Student: The site on proteinase inhibitor I13, a flowering-plant protein, mixes acidic side chains, exposed backbone and hydrophobic patches. How can an antibody cover such a surface and make up for the water its polar groups lose?

The target is: MADQCEGKDSWPELLGAQGTVAKETIESENSLVKAEIVLEGTIVPINIRRQCDRVRVWVDTDGIVTRVPTIG

The starting antibody Fv is: VH: EVQLVQSGAEVKKPGESLKISCKGSGYDFTESSIGWVRQMPGKGLEWMGIIYLYIDVIRYSPSFQGQVTISADKSITTAYLQWSSLKASDTAMYYCARSRRTEGSPSFDLWGQGTLVTVSS VL: DIVMTQTPLSSPVTLGQPASISCRSSQSLFIEVLGNRLSWLQQRPGQPPRLLIYEASKRASGVPDRFSGSGAGTDFTLKISRVEAEDVGVYYCMQNFENPITFGGGTKVEIK

Folding the sequences together gives this model.
Amino acid sequence: MADQCEGKDSWPELLGAQGTVAKETIESENSLVKAEIVLEGTIVPINIRRQCDRVRVWVDTDGIVTRVPTIG
Amino acid sequence: EVQLVQSGAEVKKPGESLKISCKGSGYDFTESSIGWVRQMPGKGLEWMGIIYLYIDVIRYSPSFQGQVTISADKSITTAYLQWSSLKASDTAMYYCARSRRTEGSPSFDLWGQGTLVTVSS
Amino acid sequence: DIVMTQTPLSSPVTLGQPASISCRSSQSLFIEVLGNRLSWLQQRPGQPPRLLIYEASKRASGVPDRFSGSGAGTDFTLKISRVEAEDVGVYYCMQNFENPITFGGGTKVEIK
């Protein structure tokens, strides 16, 4: 049985958006997640389990979203 | 060496088209963005727009949306700024500047030498 | 659009004396994780702009330590502790908090 997170779990449309706007959009469209802005190059914990309550919003130094935000 | 080299000065008449270039070398062009900045004679700096080469996204300042086109050719590490129909008010110095995707590199940490565009009858 | 207001417009300074330039933004430039999204540029006569300071207070590579930045939120300052002849030019603050990126009007530093 596949482990599934509830609600919208990917935001391809947010590539190139401002990170703060992306955070607000994600949390508005799925109230079960917290979006966390992460600067490109930051070393994050290696976690192979999908975290259903978190979306990392990867940004460049201008705060522009550089990866498709997804739950995990 | 790491540099941005812009195309040479241009003298044009109103109504003519123009495409100026900004070639990056000595670094990974596709992991960067290229912004365009106008400086009118004796005036300050104006951001015109940017191309984010790592995600293929182009953004324009509202003041320049529809007035210019930003593009790039990754195979020759070159960004472009172009006008379909120049106006005398386009007379200015035009700079390109890069930012890099990866952290530790501040925004606009490298600037081209500028391209002077003169538009007169 | 974020309005960036610089003062003074002109700063004539005696060689070896300090200079101080103020920049105020129309809204806070602080982003959690990213810090204060304010940079200072130097444009020497006839040259392209050069990055001096980023994140309000960090010196770019190769920038002498006589240049320092301070401030947070909406109020920022660039200081030159001892002005040298090579420091003549126009200094701009720049915000990278949001697009469109906007600049202050510039401050001309000159030797009197």

Tutor: We can follow swaps, comparing each trial with the baseline, the best design so far. All structures and outcomes here are computed, and only experiments could confirm them. H: and L: mark the antibody's heavy and light chains, and unprefixed residues belong to the target. Numbering runs sequentially along each chain.

Student: The first trial swaps H:tyrosine 52 to arginine and H:threonine 102 to serine. The tyrosine, in CDR-H2, rests on Ile64, while the threonine, in CDR-H3, grazes Glu40. What happens?

Tutor: It is a predicted gain, and both swaps enter the baseline. H:Arg52 still meets Ile64 and adds salt bridges to Asp60 and Asp62, while H:Ser102 stays marginal. Charge pairing is the likely reason, though this trial cannot separate the swaps.

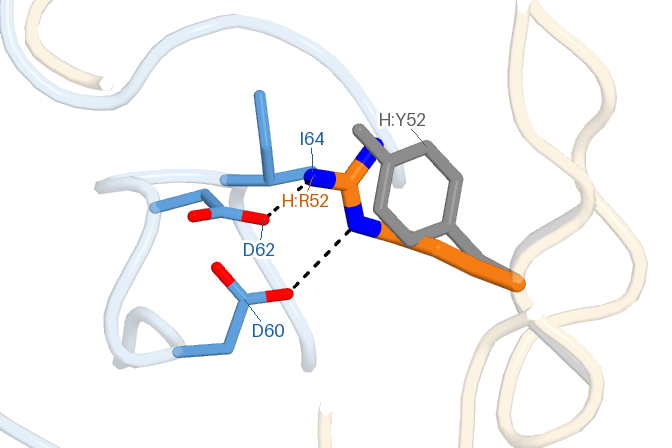
H:tyrosine 52 to arginine beside Asp60, Asp62 and Ile64, with the old side chain gray, the new one orange and target residues blue. In every panel, a dashed line is a polar contact in that particular model; some don't hold up in repeat predictions, and the text doesn't count them.

Student: What about H:arginine 101 to tyrosine? This CDR-H3 arginine lies against Glu40 and forms a salt bridge with it.

Tutor: The score is about level, so the baseline stands. The tyrosine contacts Glu40 and Thr66, and its ring packing may offset the lost salt bridge.

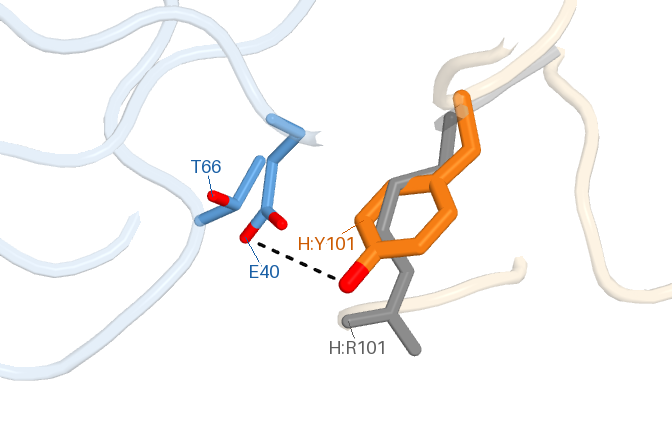
H:arginine 101 to tyrosine, with Glu40 and Thr66.

Student: Suppose we swap H:arginine 52 to tyrosine and H:proline 106 to aspartate. The arginine engages Asp60, Asp62 and Ile64, and the CDR-H3 proline brushes Thr61.

Tutor: The modelled interaction gets much weaker. The antibody sits differently, with H:Tyr52 on Val21 and H:Asp106 against Gln18 and hydrogen-bonded to Thr20. Removing a positive charge while adding a negative one may disfavor the original placement over the acidic loop.

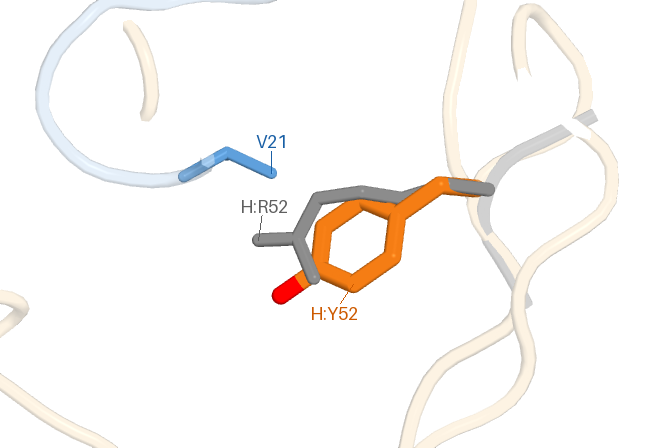
H:arginine 52 to tyrosine near Val21, with the old binder laid onto the new pose.

Student: Next, H:arginine 52 to tyrosine comes with H:glutamate 103 to isoleucine, H:serine 105 to arginine and L:asparagine 99 to proline. In CDR-H3, the glutamate and serine make backbone hydrogen bonds to Glu40 and Thr61 respectively. The CDR-L3 asparagine skims Gln18 and Ile64.

Tutor: That brings a large predicted loss. H:Ile103 meets Leu39, Glu40 and Gly41, H:Arg105 keeps the backbone bond, and L:Pro99 rests on Gln18 and Ile64. However, the aspartate salt bridges vanish, as does the hydrogen bond from L:Asn96 to the Thr61 backbone. Those losses probably outweigh the packing.

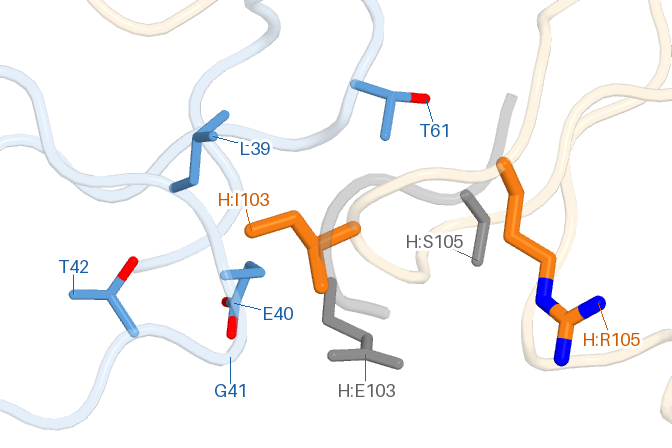
H:glutamate 103 to isoleucine and H:serine 105 to arginine, with Leu39 through Thr42 and Thr61.

Student: H:Ser107, in CDR-H3, hydrogen-bonds to Asp62. How does H:serine 107 to lysine fare?

Tutor: It is inferior by the score. The lysine forms a salt bridge with Asp62, but L:Asn96 loses its bond to Thr61. Perhaps a long side chain crowds a spot where H:Arg52 already supplies positive charge.

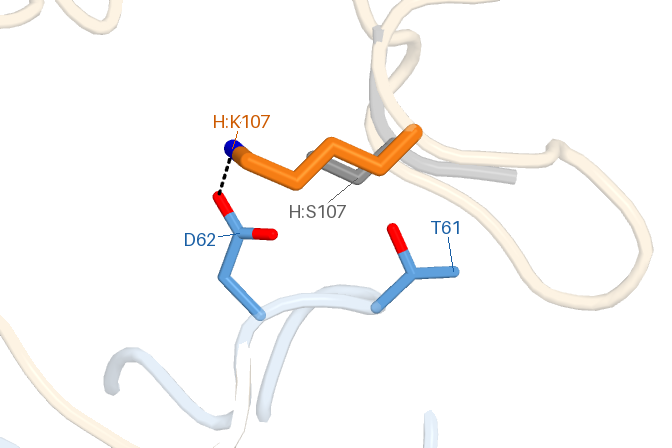
H:serine 107 to lysine, with Thr61 and Asp62.

Student: And L:asparagine 99 to proline alone, where the asparagine only skims Gln18 and Ile64?

Tutor: This is expected to help, and it joins the baseline. The proline merely brushes Ile64, so contacts do not explain the gain. Its ring restricts the backbone and might steady the loop.

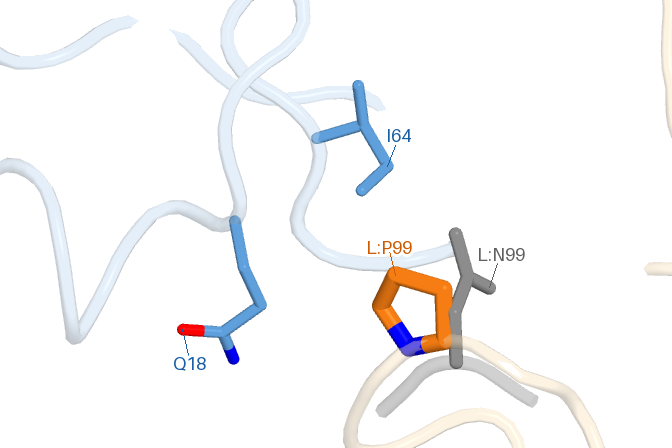
L:asparagine 99 to proline, with Gln18 and Ile64.

Student: In CDR-H3, H:Ser99 hardly reaches Asp62. What does H:serine 99 to asparagine do?

Tutor: The modelled interaction gets weaker, despite a new hydrogen bond to Asp62. That aspartate already has partners, so burying another polar group may cost more than it returns.

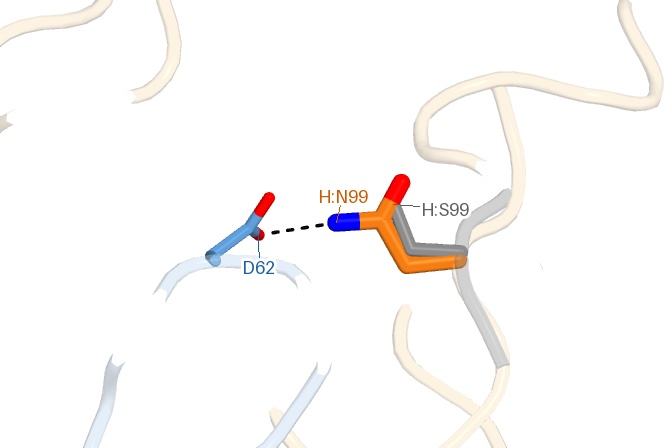
H:serine 99 to asparagine, with Asp62.

Student: What if H:glutamate 103 to isoleucine is paired only with H:serine 105 to arginine? The old residues have those backbone bonds to Glu40 and Thr61.

Tutor: The prediction is essentially unchanged, and neither swap is kept. H:Ile103 retains the backbone bond and leans on Leu39 and Gly41, and H:Ser102 settles against Glu40, while H:Arg105 only grazes Thr61. Added packing may balance the lost Thr61 bond.

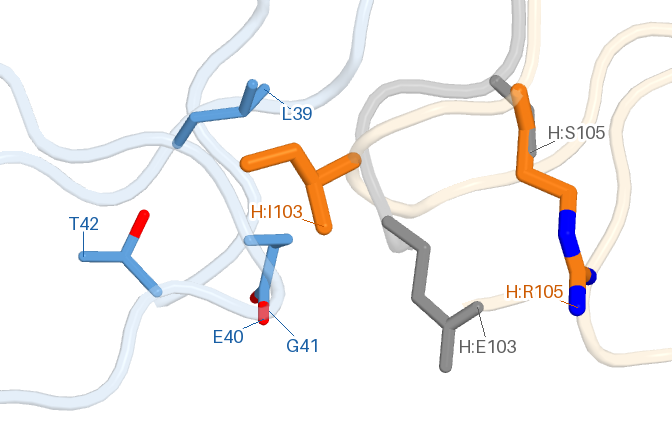
H:glutamate 103 to isoleucine and H:serine 105 to arginine, with Leu39 through Thr42.

Student: Now take H:arginine 52 to tyrosine by itself, at the position touching Asp60, Asp62 and Ile64.

Tutor: It is far inferior by the score. Tyrosine preserves the Ile64 contact, and H:Glu103 picks up Leu39, but the salt bridges are gone. This isolates the arginine's contribution, which probably comes from matching the neighboring aspartates as a neutral ring cannot.

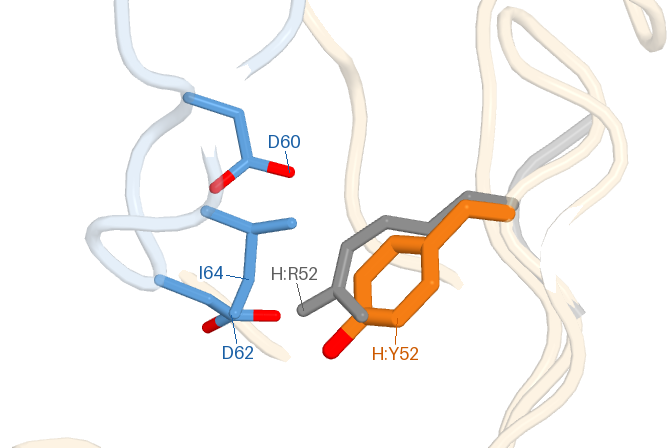
H:arginine 52 to tyrosine, with Asp60, Asp62 and Ile64.

Student: Another trial combines H:valine 57 to glutamate, H:arginine 59 to leucine, H:arginine 100 to glutamine and L:leucine 34 to threonine. In CDR-H2, H:Val57 brushes Gly16 and H:Arg59 hydrogen-bonds to its backbone. H:Arg100 grazes Thr61, and L:Leu34, in CDR-L1, covers Leu39 and Val59.

Tutor: The predicted loss is large. No reliable placement emerges, so there are no new contacts to interpret. Losing a hydrogen bond, hydrophobic cover or positive charge could each matter.

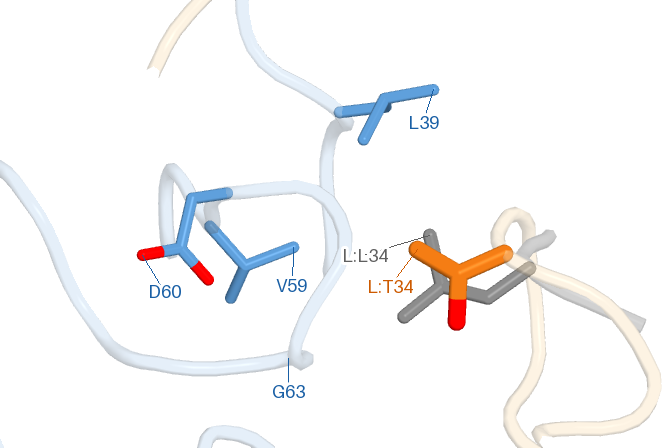
L:leucine 34 to threonine, with Leu39, Val59, Asp60 and Gly63.

Student: How about H:glutamate 103 to isoleucine with H:serine 107 to glycine? The old residues bond to the Glu40 backbone and to Asp62, respectively.

Tutor: Together they are expected to hurt. H:Ile103 keeps its backbone bond and meets Leu39 and Gly41, and H:Arg100 gains a backbone bond to Thr61, but glycine has no hydroxyl for Asp62. Since the isoleucine is tolerated alongside H:Arg105, glycine is the likelier cause.

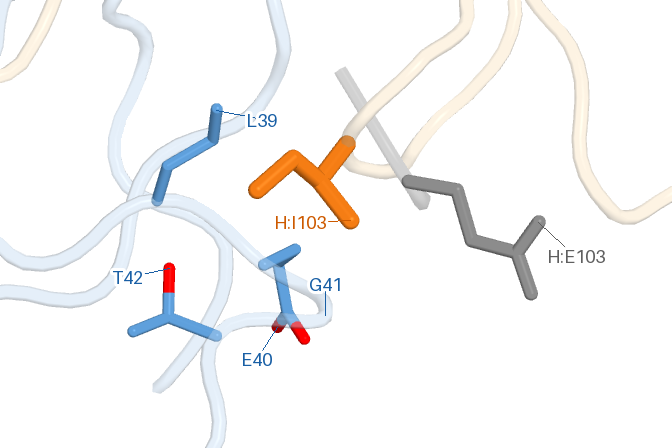
H:glutamate 103 to isoleucine, with Leu39 through Thr42.

Student: And H:glutamate 103 to isoleucine with H:arginine 52 to tyrosine, changing the partners of the Glu40 backbone and the aspartates?

Tutor: The modelled interaction becomes far weaker. The isoleucine lies along Leu39, Glu40 and Gly41 without the backbone bond, the aspartate salt bridges disappear, and L:Asn96 lets go of Thr61. Hydrophobic contact here seems unable to replace the charge pairing.

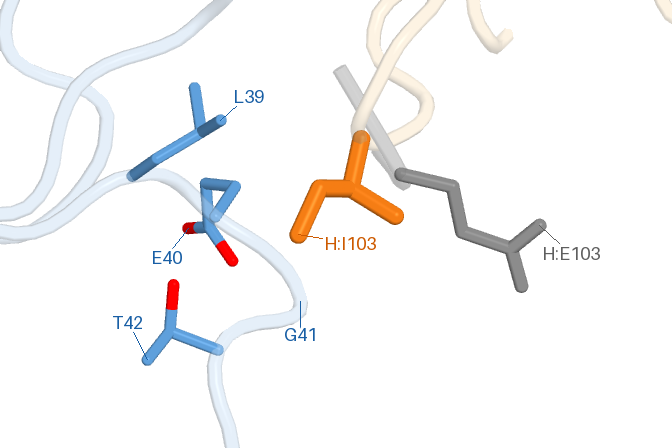
H:glutamate 103 to isoleucine beside Leu39, Glu40, Gly41 and Thr42.

Student: Consider H:arginine 100 to methionine, H:serine 105 to arginine, H:phenylalanine 108 to serine and L:isoleucine 101 to tyrosine. H:Arg100 grazes Thr61, H:Ser105 has a backbone bond to it, and the others make no consistent target contact.

Tutor: This set is superior by the score and becomes the baseline. L:Tyr101, in CDR-L3, now rests against Asp62. H:Met100 and H:Arg105 only brush Thr61, H:Ser108 has no lasting contact, and L:Phe97 loses its backbone bond to Gln18. The tyrosine may help enclose the acidic loop, but no single swap can take the credit.

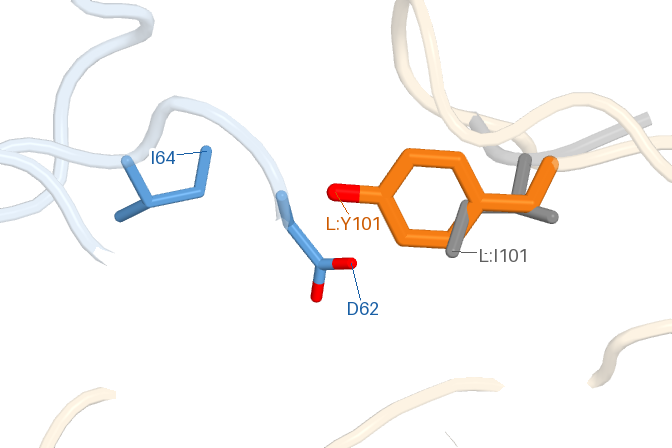
L:isoleucine 101 to tyrosine, with Asp62 and Ile64.

Student: What follows from H:arginine 52 to tyrosine, H:glutamate 103 to isoleucine, H:serine 107 to glycine and L:proline 99 to leucine? The arginine pairs with the aspartates, the glutamate meets Glu40 and Gly41, the serine bonds to Thr61 and Asp62, and the proline now rests on Gln18.

Tutor: They are expected to hurt greatly. L:Leu99 keeps the Gln18 contact, H:Ile103 meets Leu39 and Gly41, and L:Tyr101 gains a bond to the Asp62 backbone. Yet the arginine's salt bridges, the serine's hydrogen bonds and the Glu40 backbone bond all go, which plausibly explains the drop.

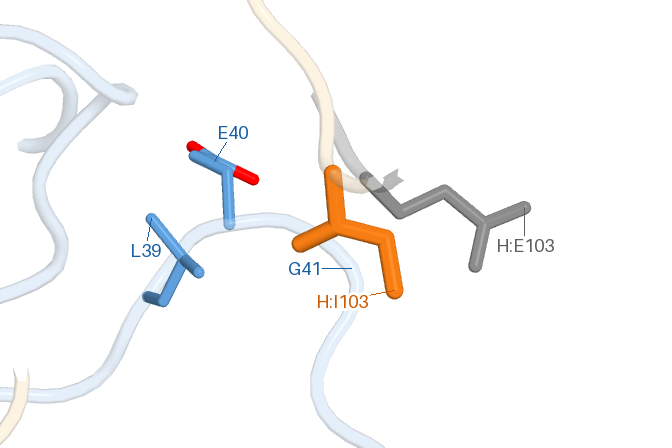
H:glutamate 103 to isoleucine, with Leu39, Glu40 and Gly41.

Student: What about H:arginine 52 to lysine, facing Asp60, Asp62 and Ile64?

Tutor: It is a predicted loss, although lysine keeps the salt bridges and the Ile64 contact. Elsewhere, L:Val33 reaches Ile37, and Gln18 regains L:Phe97 but loses L:Pro99. The contacts give no clear explanation. Arginine's broad, flat guanidinium group may span the aspartates better than lysine's compact amine.

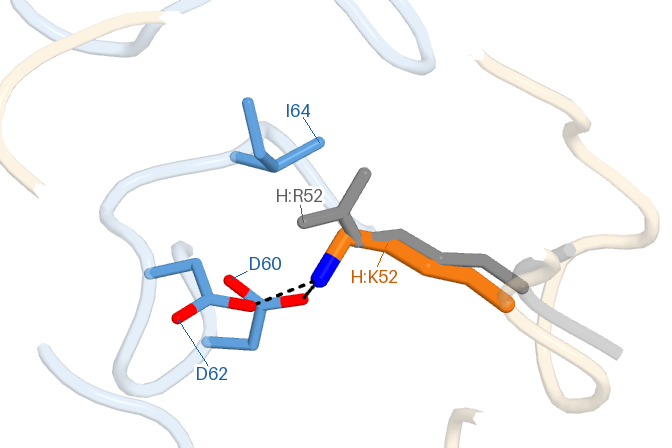
H:arginine 52 to lysine, with Asp60, Asp62 and Ile64.

Student: Which design comes out best overall?

Tutor: The one carrying H:Arg52, H:Met100, H:Ser102, H:Arg105, H:Ser108, L:Pro99 and L:Tyr101, which is far superior to the start by the score.

Its sequence is: VH: EVQLVQSGAEVKKPGESLKISCKGSGYDFTESSIGWVRQMPGKGLEWMGIIRLYIDVIRYSPSFQGQVTISADKSITTAYLQWSSLKASDTAMYYCARSMRSEGRPSSDLWGQGTLVTVSS VL: DIVMTQTPLSSPVTLGQPASISCRSSQSLFIEVLGNRLSWLQQRPGQPPRLLIYEASKRASGVPDRFSGSGAGTDFTLKISRVEAEDVGVYYCMQNFEPPYTFGGGTKVEIK

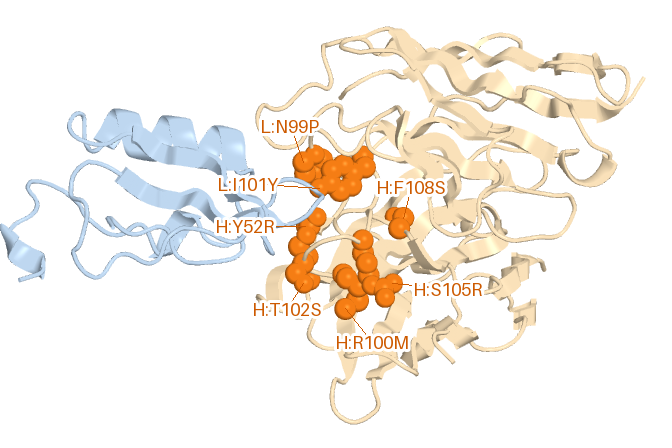
The whole final complex, with the target pale blue, the binder pale orange and side chains that differ from the start as orange spheres.

Student: So what does this target want from a binder?

Tutor: The predictions most clearly favor arginine at H:52, pairing with Asp60 and Asp62 while touching Ile64. They also favor small serines at H:99 and H:107, and proline at L:99. L:Tyr101 against Asp62 is supported only as part of a group.

Around that core, H:Tyr54 bonds to Asp60, H:Arg59 to the Gly16 backbone, and L:Arg37 and L:Asn96 to the Thr61 backbone. Hydrophobic H:Ile55 covers Leu15 and Thr66, and L:Leu34 covers Leu39 and Val59. None of these is tested alone. Near Glu40 there appears to be more freedom, with H:101 accepting arginine or tyrosine and H:103 bonding through its backbone.

The predictions disfavor tyrosine or even lysine at H:52, and replacing the serines beside Asp62 with longer polar side chains, even when that adds a salt bridge or hydrogen bond.